Nanobody mutations against a bacterial putative addiction module antidote protein

The surface covered by the nanobody lay in the N-terminal half of the target, a bacterial putative addiction module antidote protein. It was mostly helical, with exposed nonpolar side chains among acidic and polar ones, and all three CDRs reached it. Every structure and binding effect described here was computed, and none was measured.

Target sequence: MPTISHDESMAQVFREDPAYALDLLNSILEDGEPAELLIALRQMTKAFGGVQAVAESSGLNATQLYRTLSADGNPALSTLTAILKTMGLRLAVTPVKAA

Starting nanobody: QVQLVESGGGLVQAGGSLRLSCAVSGRTLRFWFMGWFRQAPGKEREFVATISWRGTYTLYADSVKGRFTISRDTAKNMVFLQMNSLKIEDTALYYCAVTKPVTDRPLDSVEGYDYWGQGTQVTVSS

Here is the predicted structure of the unmutated complex.
């Protein structure tokens, strides 16, 4: 497990630069690893608040939420949607770039 | 492949200043942290400073706060360390390092960084 101080440091980065958080999230979705997405979402949850609210809307307690957002986690879709909602975001689909 | 080349080291009298530079090549480093570490003879490599991709977040070791300033030029993939009020204790081989932000590894530890330069020597004389 990562240390709490590391996640808090990243949370400060995201709080000080929310555009960075959004750009990073989209970059991971485009060509990143699944583990990177989970770690980023955990840190953004810490940054933008609502760990308790996200846990409740996901059917988890805070400890379970933290574990499911580990590199080895497998969060439910409801967890992902809840996290994005705290950031003012929602899932959307766009066509892949094709010739 | 990421390649890091430090420069700007040298010999300086105590109380003086030096500016270190690090150029990073080999790939795009969007979102990456860039930092400085140092290693004095007979000691372990220790954290000096790190800076976020846009420069909005910085972190310094307590021993250098107020004397050293980290900055970066994101467009040129460069990071700098302005070292003022140098002390004999600052004598060390200074390393540039870079890492992705989405890791379980701390930003202020050697284990947190993926790629390293060869180092540039800073020697502070009395």
């Amino acid at each position: 497990m990562p240390t709490i101080s590391h996640d808090e440091s990243m949370a400060q980065v995201f709080r000080e630069d929310p555009a960075y958080a959004l750009d990073l999230l989209n970059s991971i979705l485009e060509d990143g690893e699944p583990a990177e997405l989970l770690i980023a979402l955990r840190q953004m949850t810490k940054a933008f608040g609502g760990v308790q609210a996200v846990a409740e809307s996901s059917g988890l307690n805070a400890t379970q939420l933290y574990r499911t957002l580990s590199a080895d986690g497998n969060p439910a879709l409801s967890t992902l949607t809840a996290i994005l909602k705290t950031m003012g975001l929602r899932l959307a689909v766009t066509p892949v770039k094709a010739a | 492949q990421v390649q890091l080349v430090e420069s700007g080291g040298g010999l300086v009298q105590a109380g003086g200043s030096l500016r270190l530079s690090c150029a990073v090549s080999g790939r795009t480093l969007r979102f990456w942290f860039m930092g400085w570490f140092r290693q004095a003879p007979g000691k372990e490599r220790e954290f000096v400073a790190t800076i976020s991709w846009r420069g909005t977040y910085t972190l310094y070791a307590d021993s250098v706060k107020g004397r050293f300033t980290i900055s970066r030029d994101t467009a040129k993939n460069m990071v700098f360390l302005q070292m003022n009020s140098l002390k004999i204790e600052d004598t060390a081989l200074y390393y540039c390092a870079v890492t992705k932000p989405v890791t379980d590894r701390p930003l202020d530890s050697v284990e947190g960084y993926d790629y390293w330069g060869q180092g540039t020597q800073v020697t502070v004389s009395s």

Residues are numbered sequentially along each chain, without an antibody numbering scheme. Each step mutated the baseline, meaning the best design so far, and was compared with it. Mutations were carried forward only when they ranked higher.

Step 1. R54F came out behind the starting design in the prediction. In CDR2, R54 had formed salt bridges with the target's D17 and D23 and rested against A19. The variant could not be placed reliably, so its contacts were unknown, but removing a positive charge from between two carboxylates was a plausible cause.

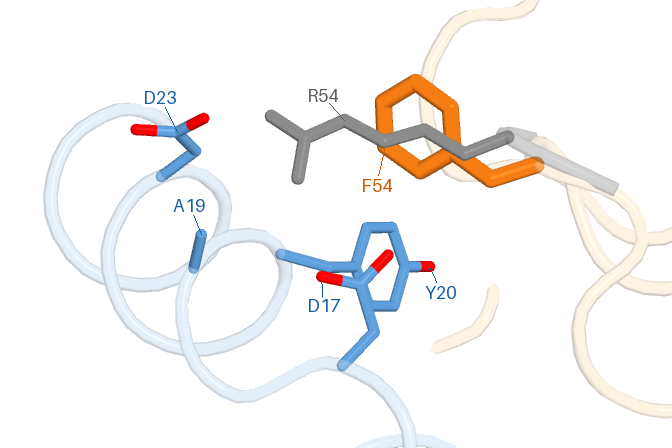
R54F near target D17, A19, Y20 and D23, with the old side chain gray, the new one orange and target residues blue. Only one of the repeated predictions is pictured each time, with dashes for its possible hydrogen bonds; the text follows the consensus of the predictions, so the two can differ.

Step 2. T56F/D104S left predicted affinity about level. Phenylalanine in CDR2 lay against the target's D17 as threonine had, while serine in CDR3 replaced a salt bridge to the target's R42 with a hydrogen bond. A neutral polar partner may have sufficed for that arginine, though the two mutations could have offset each other.

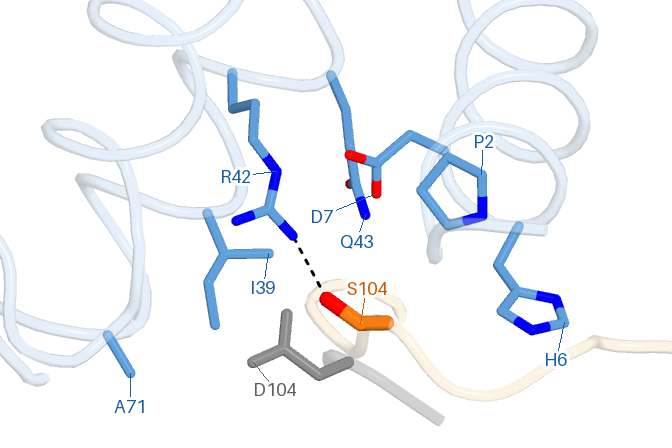
D104S near target H6, D7, I39 and R42.

Step 3. F31Y ranked alongside the baseline. In CDR1, either ring lay across the target's Y20, D23, L24 and S27, with the backbone hydrogen-bonded to Y20. The added hydroxyl found no new partner.

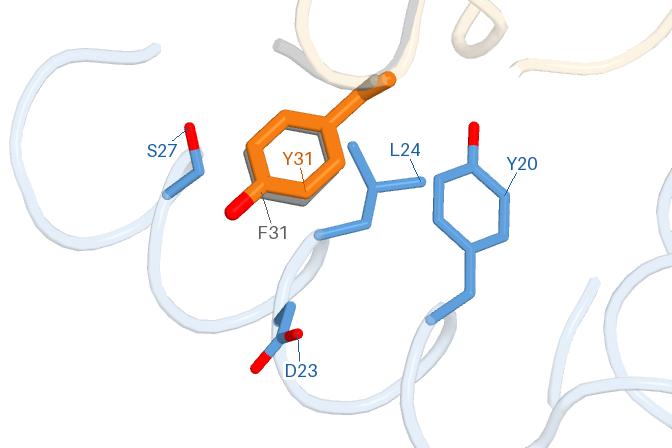
F31Y with target Y20, D23, L24 and S27.

Step 4. With F31H, predicted binding was again essentially unchanged. Histidine kept the backbone hydrogen bond and the packing against target Y20, D23 and L24, giving up only S27. A smaller, more polar ring apparently covered enough of this helix.

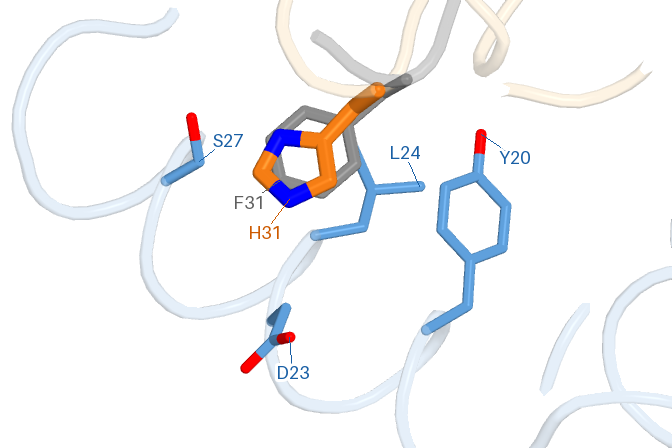
F31H with target Y20, D23, L24 and S27.

Step 5. Predicted affinity was lower for R54N/Y57H. These CDR2 mutations removed the arginine that bridged target D17 and D23 and shrank the ring lying on target Q12 and V13. No dependable model of the complex emerged, and either mutation could have been responsible.

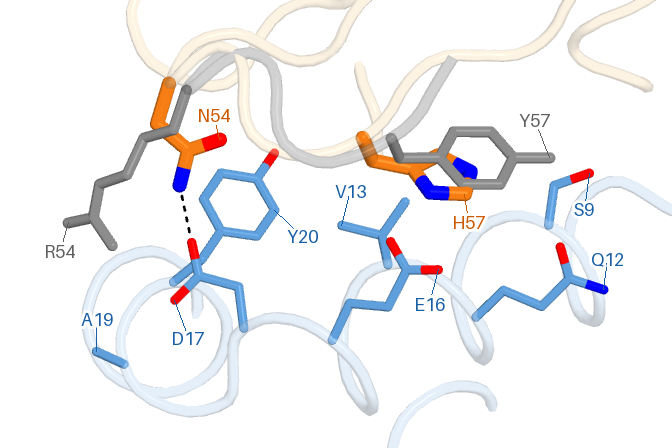
R54N/Y57H near target Q12, V13, D17 and A19.

Step 6. F33Y/D104W ranked lower. F33 in CDR1 had sat on the target's nonpolar M10 and V13, and D104 had paired with its R42. The variant's placement was uncertain. A hydroxyl on a hydrophobic patch or a bulky indole beside the arginine might each have been costly.

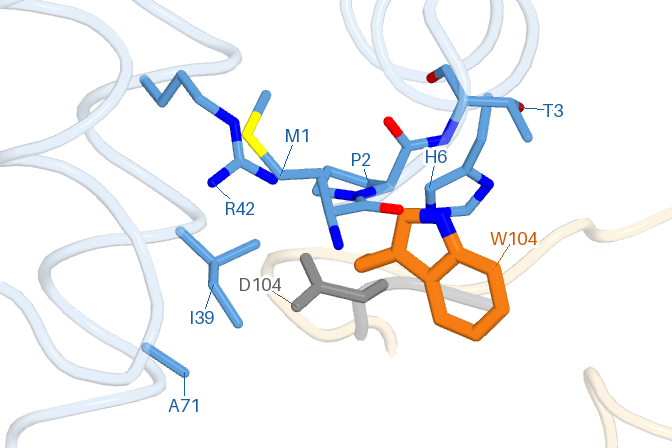
D104W, with the variant laid onto the earlier design's pose, near target H6, I39 and R42.

Step 7. Y57W came out far ahead in the prediction and became the baseline. Tryptophan kept tyrosine's packing against target Q12 and V13, extended it to S9 and hydrogen-bonded to Q12. The binder's S52 also met V13, and its P101 backbone and T103 gained hydrogen bonds to target H6. The broader ring probably covered this helix better and helped seat the neighboring loops.

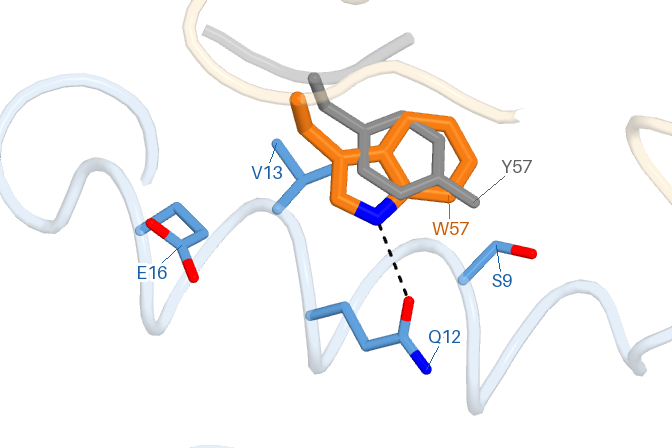
Y57W with target S9, Q12, V13 and E16.

Step 8. T103S made no appreciable difference to the ranking. Serine in CDR3 kept the backbone hydrogen bond to target H6 but lost threonine's additional one, and the salt bridge from binder K100 to target E36 disappeared. Neither lost interaction seemed essential.

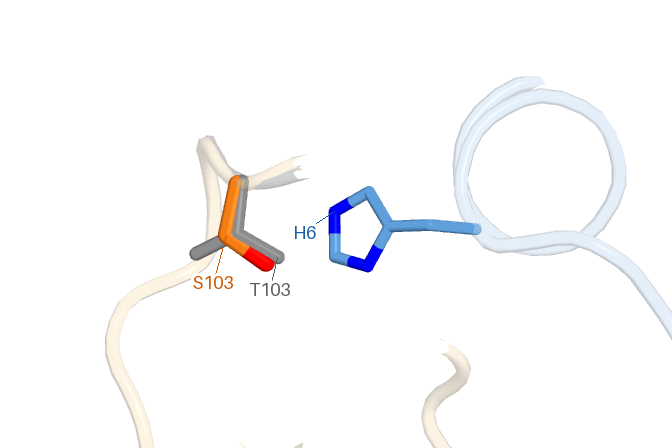
T103S beside target H6.

Step 9. Predicted binding was weaker with L59V. This CDR2 leucine had only grazed the target's I4, and the shorter valine made no lasting contact. Packing against target D17 passed from binder T56 to R54. These small shifts did not clearly explain the loss.

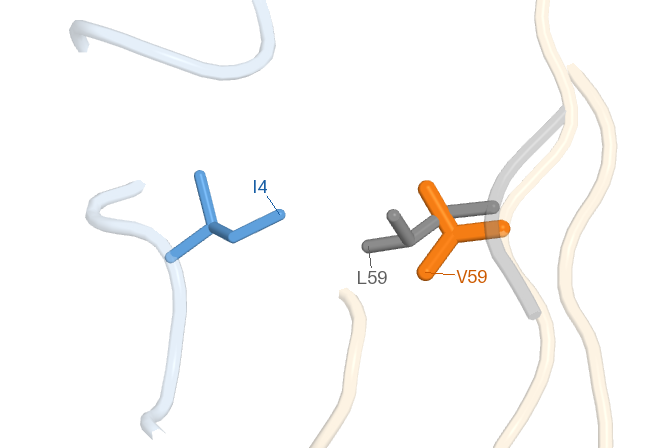
L59V near target I4.

Step 10. S52I fell behind the baseline in the prediction. Isoleucine in CDR2 kept serine's contact with target V13 and also reached Y20, as did binder R54. However, the binder's W53 came off Y20, T56 came off D17, and T103 lost a hydrogen bond to H6. The larger, branched side chain may have crowded its neighbors out of place.

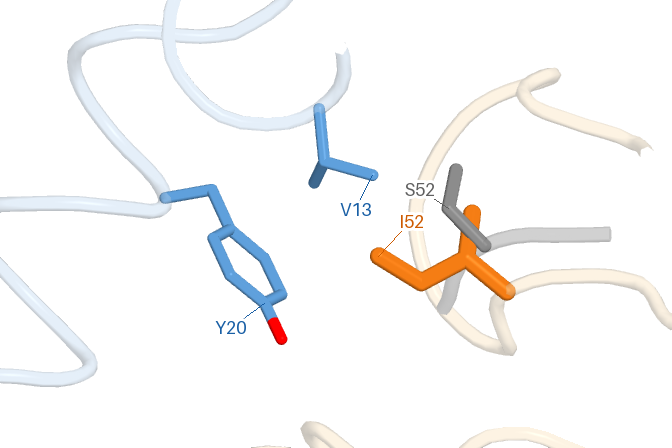
S52I with target V13 and Y20.

Step 11. W53Y/R105E ranked far lower. Tyrosine in CDR2 still lay against target Y20, and glutamate in CDR3 kept the backbone hydrogen bond to H6. Binder R30 gained contacts with target S27 and D31, while the K100 salt bridge and a T103 hydrogen bond were lost. Reduced ring area or a charge reversal near an acidic target could have mattered, but their effects were not separated.

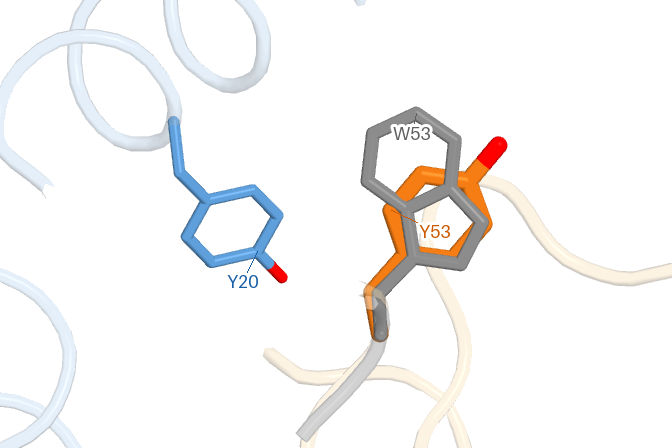
W53Y beside target Y20.

Step 12. For F31D, predicted affinity was far lower. Aspartate touched only target L24, losing the rest of phenylalanine's packing and the backbone hydrogen bond to Y20. Binder W53 also left Y20 as R54 moved onto it, and T103 lost a hydrogen bond to H6. New bonds from binder R30 to target S27 and D31 did not compensate. Since tyrosine and histidine had been tolerated, the likely problem was losing the ring, placing a negative charge near target D23, or both.

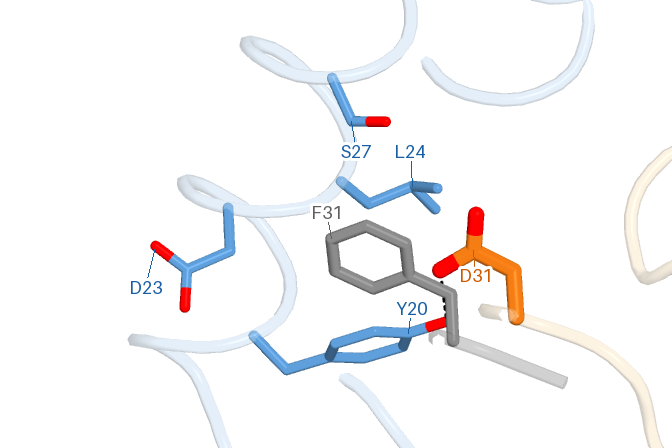
F31D with target Y20, D23, L24 and S27.

Step 13. D108T ranked about even with the baseline. Both CDR3 side chains merely brushed the target's N-terminus. Binder F47 and R54 picked up target M1 and Y20, respectively, while T103 lost its backbone hydrogen bond to H6. The charge at this peripheral position appeared to matter little.

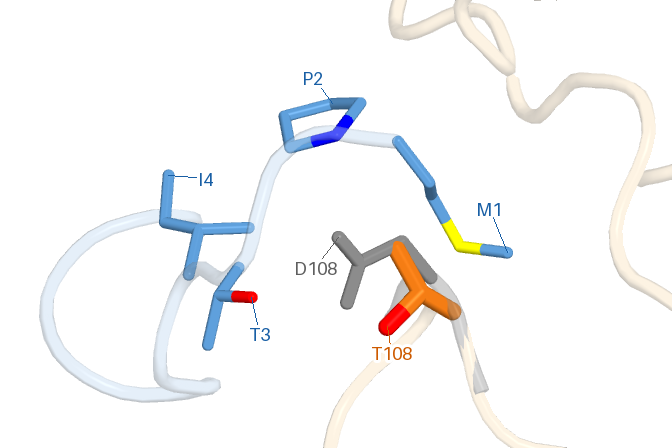
D108T near target M1, P2, T3 and I4.

Step 14. Predicted binding was stronger with L29I/T99R, which joined Y57W in the baseline. Position 29 in CDR1 had no persistent target contact before or after, and in CDR3 arginine just reached target H6 where threonine had not. Three binder contacts disappeared: S52 with target V13, K100 with E36, and the P101 backbone with H6. The contacts did not explain the gain. Loop shape or added positive charge might have helped, but neither mutation was tried alone.

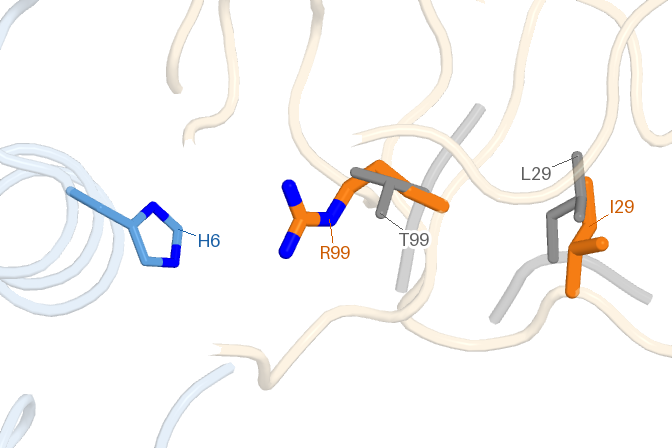
L29I/T99R near target H6.

Step 15. T56V held level in the prediction. The similarly sized valine stayed against target D17 and added E16, while binder R54 and D104 gained packing with target Y20 and I39, respectively. Threonine's hydroxyl seemed dispensable, and the extra contacts brought no clear benefit.

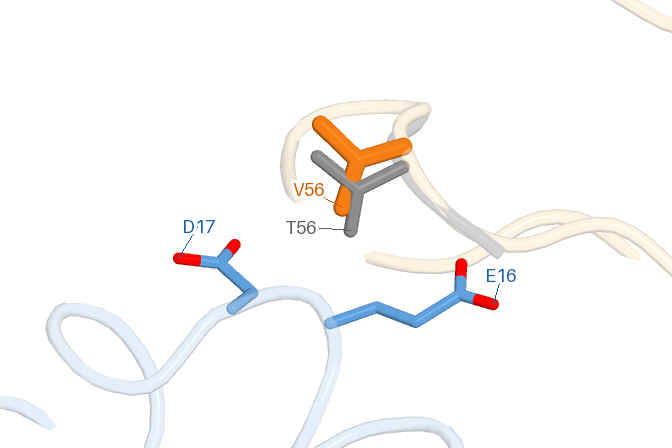
T56V with target E16 and D17.

Step 16. R54Y/W57H ranked below the baseline. Tyrosine traded both salt bridges for a hydrogen bond to target D23 and packing on Y20. Histidine kept target V13 and hydrogen-bonded to E16, but lost S9 and Q12. Binder T56 gained a hydrogen bond to D17, and L107 shifted from target H6 to M10. The new bonds probably could not replace the lost charge and ring area, although each mutation's share was unknown.

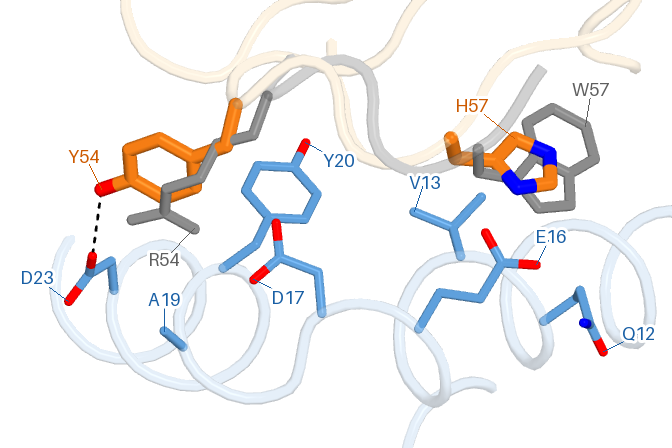
R54Y/W57H with target Q12, V13, E16, D17, Y20 and D23.

Step 17. L107S came out far behind in the prediction. Leucine in CDR3 had packed against the target's H6, whereas serine only skimmed H6 and S9. With no other contact changes, the loss of nonpolar bulk against the histidine ring was the likeliest cause.

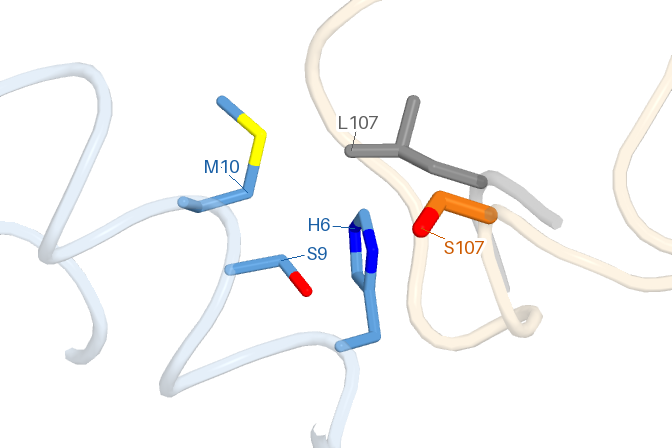
L107S near target H6, S9 and M10.

Step 18. L107K had lower predicted affinity. Lysine left target H6, hydrogen-bonding to S9 and lying against M10. The binder's T103 and R105 lost their backbone hydrogen bonds to H6, though D104 gained one and R54 packed against D17. The long chain may have replaced some of leucine's bulk, making the loss smaller than with serine, without reproducing its fit.

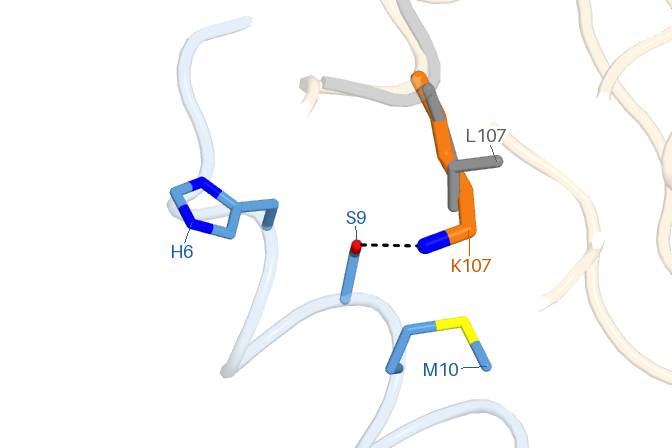
L107K with target H6, S9 and M10.

Step 19. Predicted binding was far weaker for T56Y/L59W. Tyrosine scarcely retained threonine's contact with target D17, while tryptophan, replacing a leucine with no stable contact, spread over I4, S9 and V13. Binder F33 lost V13, and W57 lost S9 and its hydrogen bond to Q12 while reaching E16. The K100 salt bridge returned. The new indole may have competed with established rings for the same helix, though T56Y could also have contributed.

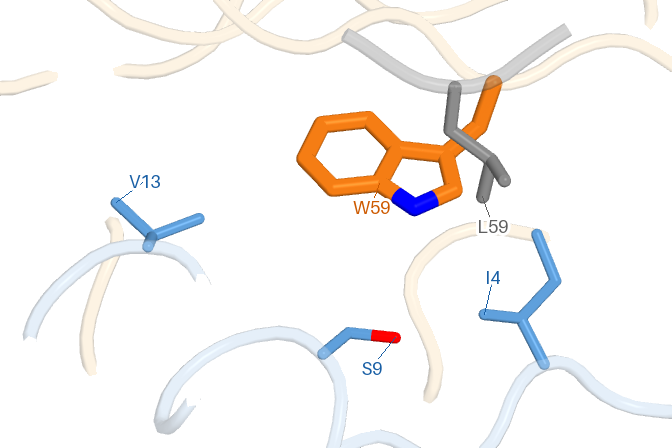
L59W with target I4, S9 and V13.

The best design overall was L29I/Y57W/T99R, which ranked far higher than the start and had a confidently predicted interface.

Final nanobody: QVQLVESGGGLVQAGGSLRLSCAVSGRTIRFWFMGWFRQAPGKEREFVATISWRGTWTLYADSVKGRFTISRDTAKNMVFLQMNSLKIEDTALYYCAVRKPVTDRPLDSVEGYDYWGQGTQVTVSS

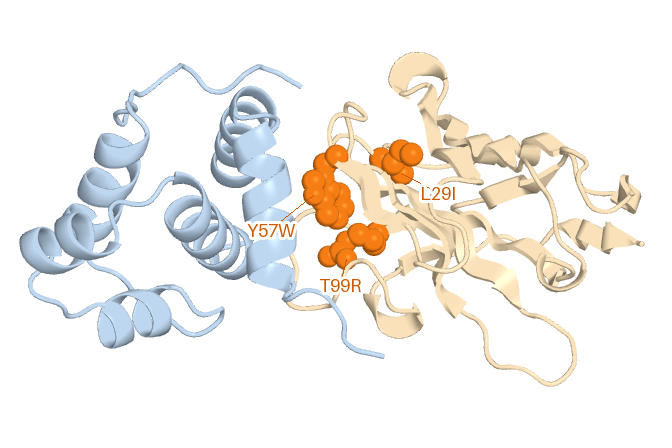
The final complex, with the target pale blue, the binder pale orange and side chains that differ from the start as orange spheres.

The predictions favored rings along the target's helices: tryptophan at binder position 57 over S9, Q12 and V13, and phenylalanine, tyrosine or histidine at 31 over Y20, D23 and L24. Binder F33 on target M10 and V13, W53 on Y20 and R54 between D17 and D23 completed this surface. Every variant that altered them ranked lower, although only R54 was mutated alone.

In CDR3, the predictions favored leucine at 107 against target H6, which also formed hydrogen bonds with the loop's backbone. Binder P101 and V102 covered target L24 but were never varied, and the benefit of I29 and R99 was seen only as a pair. Binder positions 56, 103, 104 and 108 tolerated some substitutions. The predictions argued against aspartate at 31, isoleucine in place of the small S52, removing the charge at 54, polar replacements at 107 and, less clearly, resizing L59. New contacts did not pay when they displaced those already holding the interface together.